# Reshaping a minibinder against a Streptomyces DUF3558 protein

The target is a DUF3558 domain-containing protein from Streptomyces.

Target sequence: MLTTVVLLALTAACSAGGGAGSGDGTSAPAPSKPPVPAGPGAEELVEDLRSGPGGEDLGEVRDNSSTCSNEAAGGDSHERDCRRLLVTDQVSVYEFPVDDVAVEWVNRYGEFHGEEWRRVDRFALVWNTPEQEAVPAERRDEITELVENRLGEG

Starting binder: SPAIEVLEEIIEETKDPETRKILEEFLEILKDMEAKNDGSEETKKEFARRLREFGRKYGISKDPELPKIFARVAKLMDDDDLRDAIRAMLMQ

Structure prediction before any mutation:
């Protein structure tokens, strides 16, 4: 067995709701270690989609990270696992630790059963639930562009 | 369930004893998951963990043919969370 490890370290405090300044004082003071660089995670991308065109159609956002991430499920970390999986009525957003892992997942699943997987950097946009299969190509393109634009802002 | 029915048929047609053993263990996992699935997050986490351990145990992601079988089974699963967990298993 080749070793594969996925980190499920959520360092997106600045992109999660907790980054809005309501953090509780149980946290240690700022550590002497450098802070983890901020960047958009799956939660931030979904929030951008919700605030953009057609965002009301996303419905309830479900965090299914435990179904695709070994660490989120309480197991050992695995570097080739997904980091986050957020499911909406319009699209699922997979987040991976690096873009190479995203490429590997998209290539694997793009060969099976005609499900649509689109990679954008270290993320994958996926249409494979009954609600998502009904999403027309034009809307899928719109979602993809919104994510691409957000990630292009850095 | 359609996923279990298809898997049972595949097992009956499988001649290689080692492959058959792997598929039979997977069938046991699926039956147990369907029988115990209560929709709770804790149950889904346990099934996801169990599937990932199974995938690592047998090196599923590196086999030339097994991932195709498991992907077919995953497509037939009614529950989106279980389907996604099987797919993630294929990357282990």

All structures and changes in binding described here are computed, and none has been checked by experiment.

## Helices 4 and 5 and the binder's tail

The A88V variant is predicted to bind worse than the starting binder, which remains the working design. Binder Ala88, in helix 5, rests against target Cys68 and makes a backbone hydrogen bond to target Tyr109. With valine, no reliable bound arrangement emerges, so a branched side chain may be too bulky here.

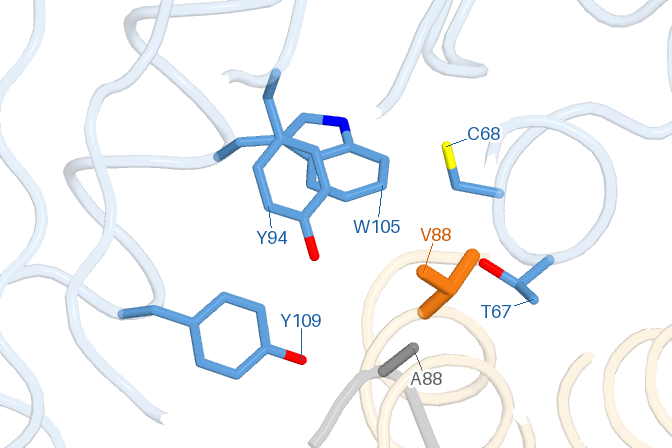
A88V near target Cys68, Trp105 and Tyr109, with the old side chain gray, the new one orange and target residues blue. Each close-up shows one of several predicted models, with close polar atoms joined by dashes; the text follows the consensus of the predictions, so the two can differ.

The binder with K75S is expected to underperform the working design. Lys75, in helix 4, forms a salt bridge with target Glu115. Serine is short and uncharged, and losing that pairing may be why the variant cannot be placed with confidence. Lysine stays.

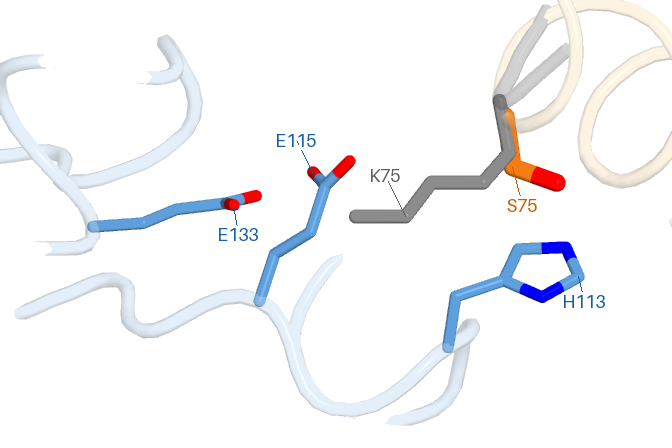
K75S laid onto the earlier pose, near target His113, Glu115 and Glu133.

Variant A88Q behaves in the model as a compromised binder and is dropped. Its placement is uncertain too. A flexible polar side chain thus fares poorly beside target Cys68, as valine does, which suggests a problem of size.

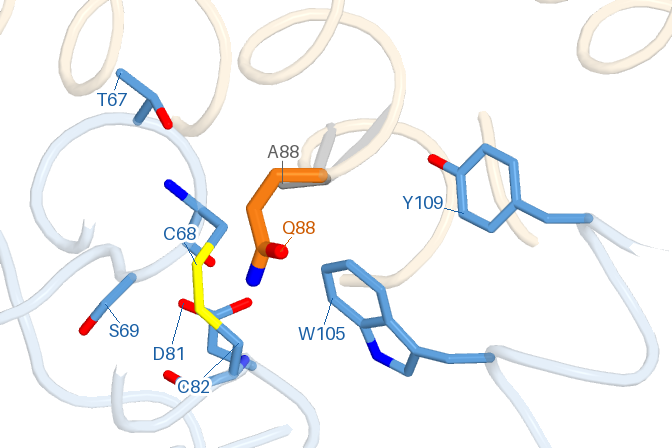
A88Q laid onto the earlier pose, near target Cys68, Trp105 and Tyr109.

The next round evaluates Q92K, and the predicted result is a looser binder. The binder's terminal Gln92 hydrogen-bonds to target Asp81. Lysine could in principle pair with that acid, but no dependable complex appears, and the contacts leave the loss unexplained. Glutamine stays.

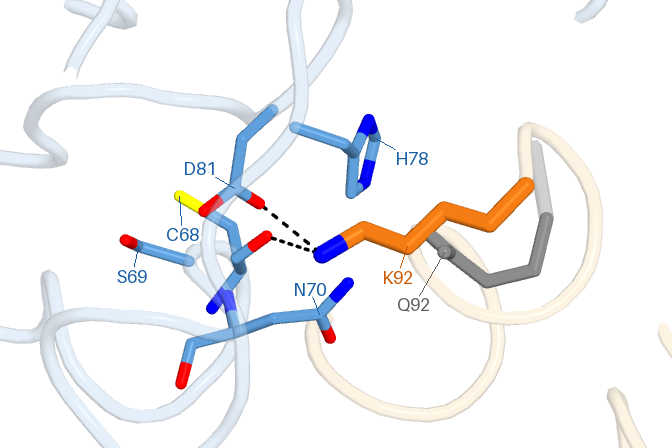
Q92K near target Asn70, His78 and Asp81.

Carrying A85E, the binder is predicted to be weaker than the working design. Ala85, in helix 5, only grazes target Thr67. The variant's position is unresolved, but glutamate may bring more bulk and charge than this spot accepts. Alanine is retained.

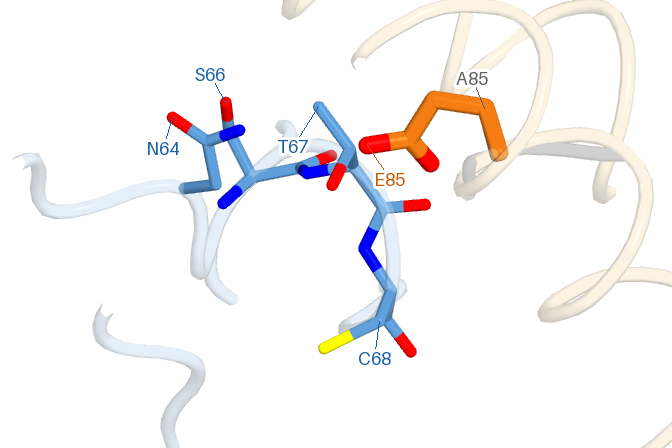
A85E laid onto the earlier pose, near target Asn64, Ser66 and Thr67.

## Helices 3 and 5 along the target surface

If A48V were made, binding would be expected to suffer. Ala48, in helix 3, sits against target Thr67, and valine leaves the docking uncertain. Its extra methyl groups plausibly hold the helix away from the target, so Ala48 remains.

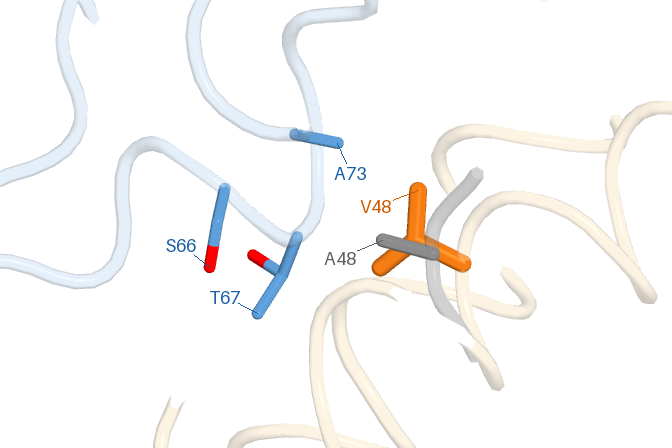
A48V near target Ser66, Thr67 and Ala73.

The L90D variant is predicted to bind about as well as the working design. Leucine and aspartate at this helix 5 position both make a backbone hydrogen bond to target Arg108, a contact that probably depends little on the side chain. With nothing gained, Leu90 stays.

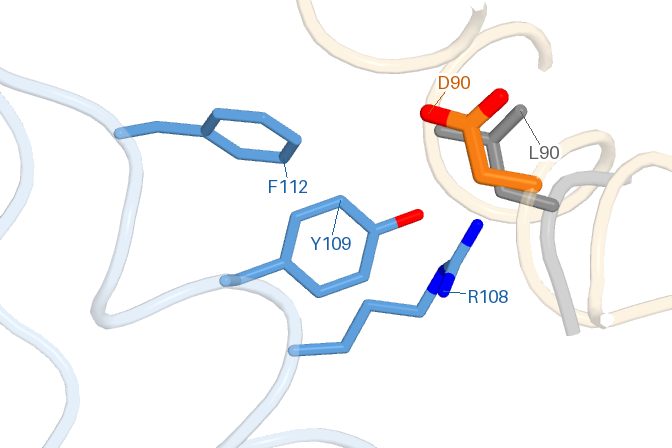
L90D near target Arg108, Tyr109 and Phe112.

The binder with D80T+R87E is predicted to outbind the working design, and both helix 5 mutations carry forward. Thr80 still touches target Thr129 but gives up aspartate's salt bridge to target Arg62. Glu87 still lies against target Tyr109, but puts a negative charge near target Glu115, arginine's former salt-bridge partner.

Elsewhere, binder Asp84 gains a hydrogen bond to target Asn128, and binder Ala71 leaves target Phe112. These contacts do not readily explain the gain, and neither mutation can be credited alone.

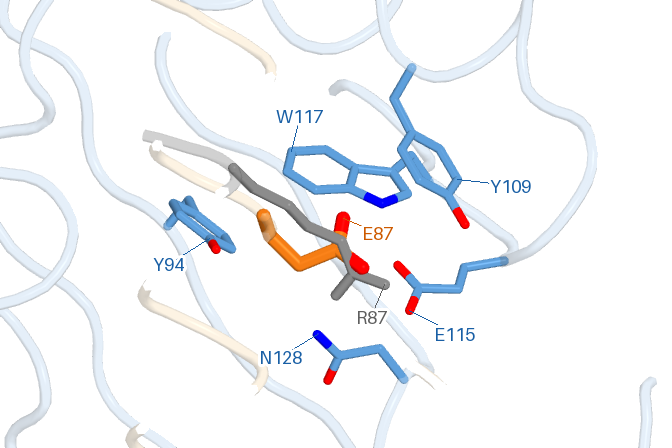
R87E near target Tyr109, Glu115 and Asn128.

Variant E41D is modelled as a poorer binder and is set aside. Glu41, in helix 3, hydrogen-bonds to target Ser66, whereas aspartate holds no lasting contact. The charge is unchanged, so reach is the likely issue. A new salt bridge from binder Arg83 to target Glu133 does not appear to compensate.

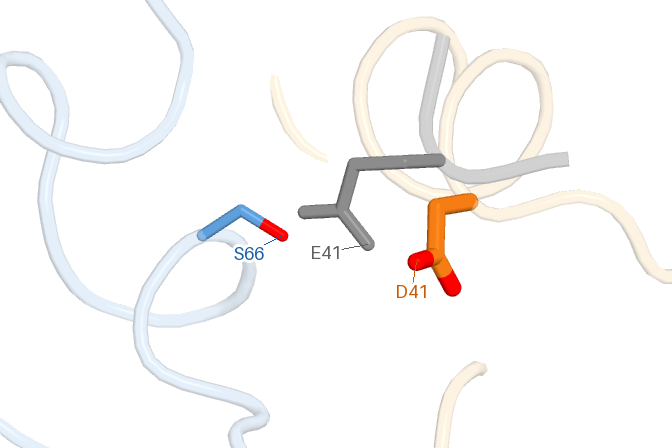
E41D beside target Ser66.

This round evaluates A88P+L90R, and predicted binding is far looser. In the working design, Ala88 lies against target Cys68 and Leu90 just brushes target Arg108; the variant has no trustworthy placement. Proline may distort helix 5, and arginine may repel target Arg108, but their effects cannot be separated. Neither is kept.

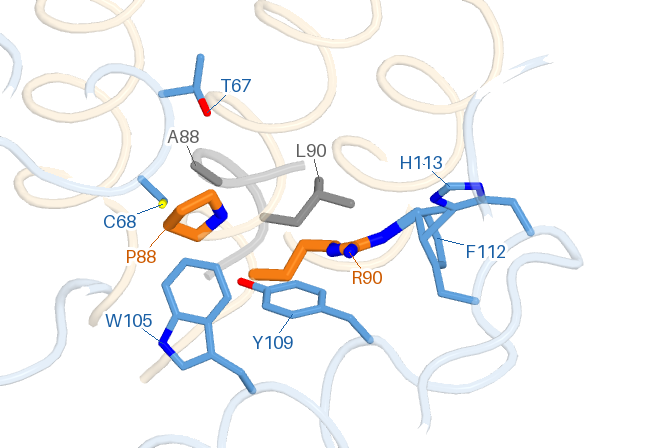
A88P+L90R near target Cys68, Trp105, Tyr109 and Phe112.

## Around the target's strands and Phe112

Carrying D84Q, the binder is predicted to be far stronger, and it becomes the working design. Asp84, in helix 5, hydrogen-bonds to target Asn64 and Asn128 and touches target Thr67 and Leu85. Glutamine keeps those bonds and the Thr67 contact while adding a hydrogen bond to Ser92 on a target strand. Binder Arg83 also gains a salt bridge to target Glu133. A longer, neutral amide that both donates and accepts hydrogen bonds seems to suit this partly nonpolar site.

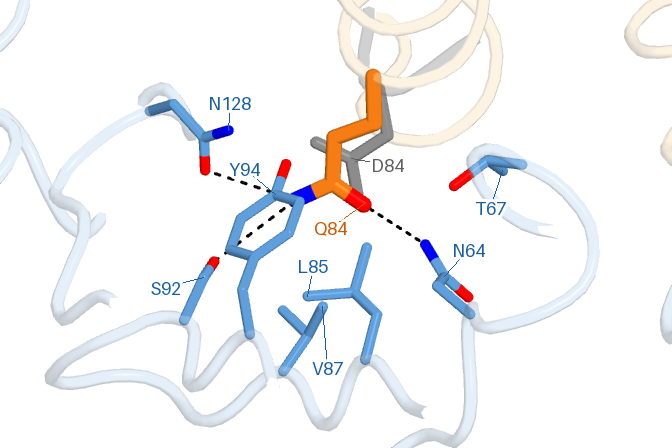
D84Q among target Asn64, Leu85, Ser92 and Asn128.

If K68R+Q84M were made, predicted binding would fall sharply, so both are discarded. In helix 4, Arg68 leans on target Phe112 just as lysine does. Met84 nestles against target Asn64, Thr67, Leu85 and Val87 but makes none of glutamine's hydrogen bonds. That loss is a plausible cause, although the round does not isolate it.

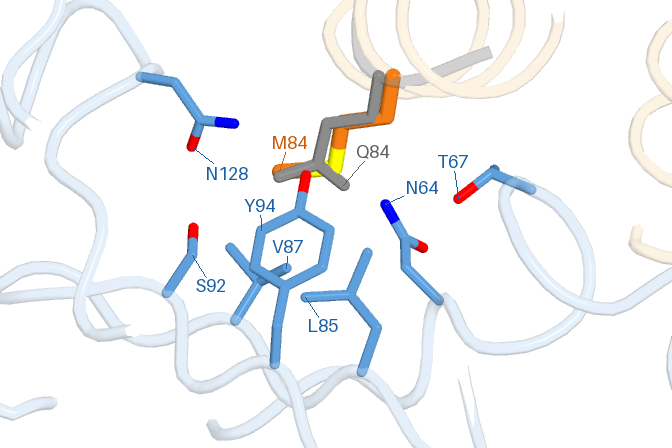
Q84M among target Asn64, Thr67, Leu85 and Val87.

The P67L+Q84D variant is computed to bind far worse and is not kept. Leu67, in helix 4, preserves proline's contact with target Phe112, though binder Lys68 loses its own. Asp84 bonds to target Asn64 but not to Ser92 or Asn128, and binder Glu87 loses a backbone hydrogen bond to target Tyr109. Reversing D84Q could account for the drop, but P67L may contribute.

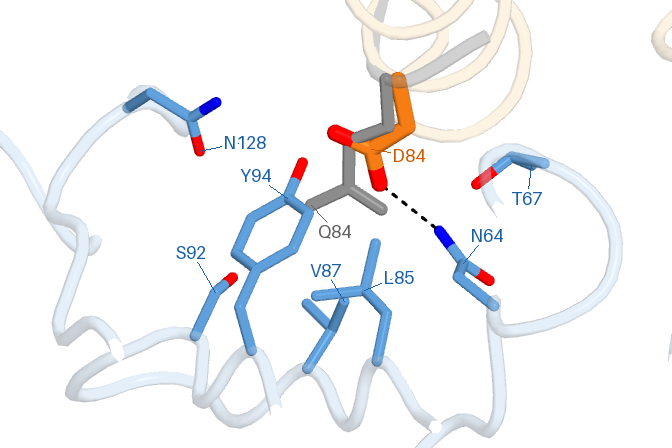
Q84D among target Asn64, Ser92 and Asn128.

## The face of helix 5 beside Asn64 and Cys68 of the target

The binder with D81Q is expected to fall short of the working design. Binder Asp81 hydrogen-bonds to target Asn64, while glutamine merely rests against Asn64 and Thr67. In helix 3, binder Glu41 and Lys44 lose their hydrogen bonds to target Ser66 and Asn64, although binder Arg52 gains one to the Ser66 backbone. Asp81 may help organize this polar network, and it stays.

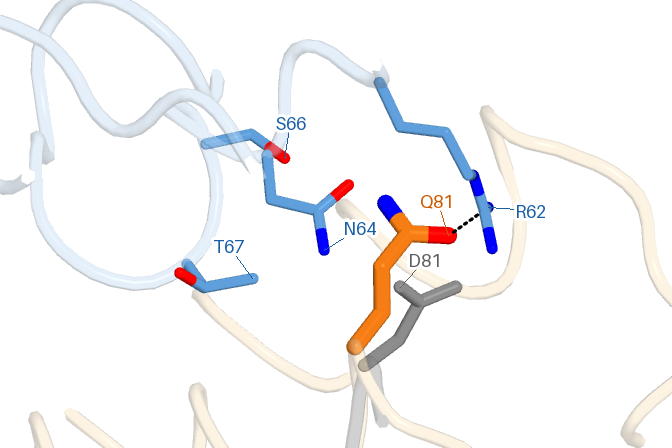
D81Q near target Arg62, Asn64, Ser66 and Thr67.

Variant A88H behaves in the model as a severely compromised binder. Ala88 fits against target Cys68 and Trp105. Histidine keeps those neighbors, touches target Tyr109 and hydrogen-bonds to target Thr67 and Tyr94. Yet binder Arg83, Gln84 and Leu90 each lose packing, which suggests that the ring displaces helix 5. Added contacts at one position can come at the expense of the surrounding fit. Alanine remains.

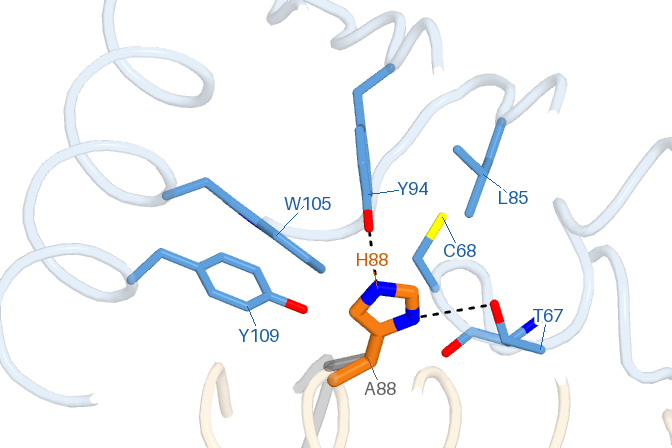
A88H among target Thr67, Cys68, Tyr94, Trp105 and Tyr109.

Next comes Q84E, and the resulting binder is predicted to be looser. Glutamate hydrogen-bonds to target Asn64 and Thr67 but loses glutamine's bonds to Ser92 and Asn128. The salt bridge between binder Arg83 and target Glu133 also disappears. Since the two side chains are nearly the same size, the neutral amide appears to matter beyond reach alone. Gln84 stays.

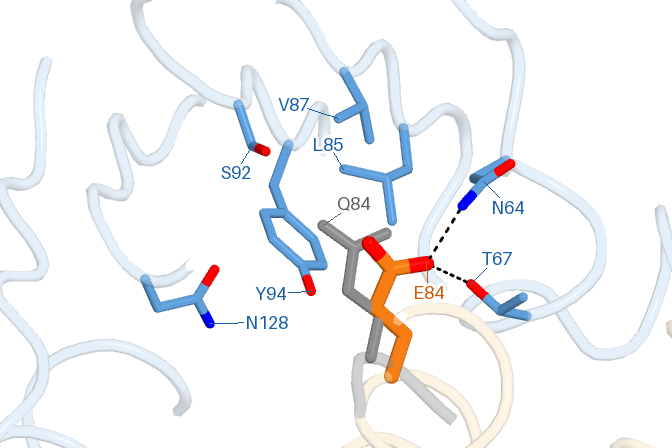
Q84E among target Asn64, Thr67, Ser92 and Asn128.

## Helix 3 beside target Asn70

Carrying R52F, the binder is predicted to be stronger, and the mutation is kept. Arg52 hydrogen-bonds to target Asn70 and the Thr67 backbone; phenylalanine instead lays its ring against target Cys68 and Asn70. Binder Arg56 now hydrogen-bonds to Asn70, and binder loop residues Ile60 and Asp63 gain backbone hydrogen bonds to target Arg108, though Gln84 loses touch with target Thr67. The gain may come from the ring covering the surface while other residues supply the polar contacts.

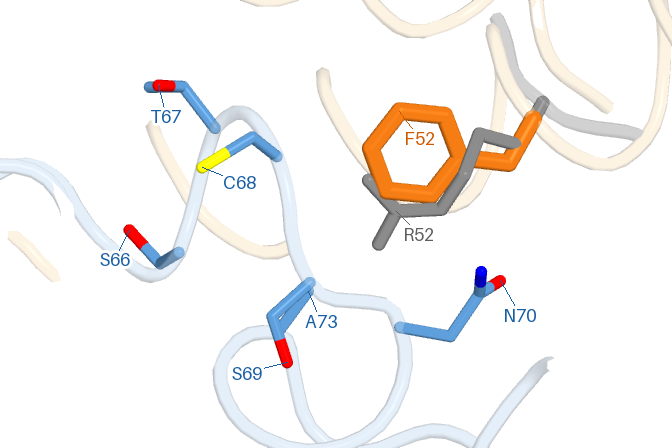
R52F near target Thr67, Cys68 and Asn70.

## The whole interface

The best design carries R52F+D80T+D84Q+R87E. It is predicted to bind far better than the starting binder, and its interface is modelled with confidence.

Final binder: SPAIEVLEEIIEETKDPETRKILEEFLEILKDMEAKNDGSEETKKEFARRLFEFGRKYGISKDPELPKIFARVAKLMDDTDLRQAIEAMLMQ

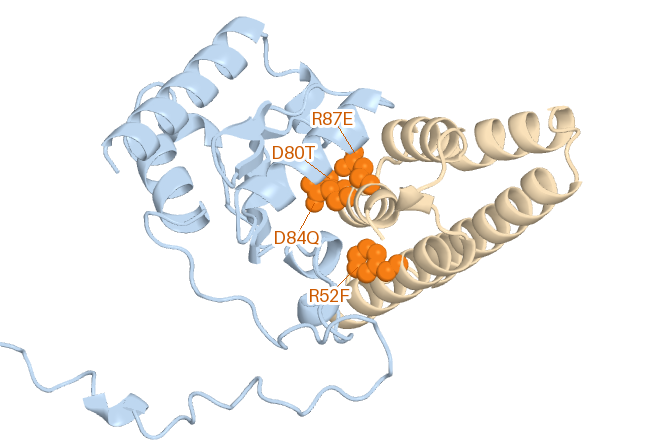
The final complex, with the target pale blue, the binder pale orange and side chains that differ from the start as orange spheres.

The predictions favor a binder anchored by helix 5. They favor glutamine at position 84, bonding to target Asn64, Ser92 and Asn128, aspartate at 81 for target Asn64, and small alanines at 85 and 88. Thr80 and Glu87 are supported only as a pair, while position 90 accepts either leucine or aspartate.

On helix 3, they favor glutamate at 41 to reach target Ser66, alanine at 48, and an aromatic ring at 52 against target Cys68 and Asn70. Binder Pro67 and Lys68 cover target Phe112, and Lys75 and Gln92 are preferred to the replacements tried in the starting binder.

The changes to avoid, by these predictions, are larger side chains at 48, 85 and 88, a shorter acid at 41, and replacements at 81 or 84 that give up their hydrogen bonds.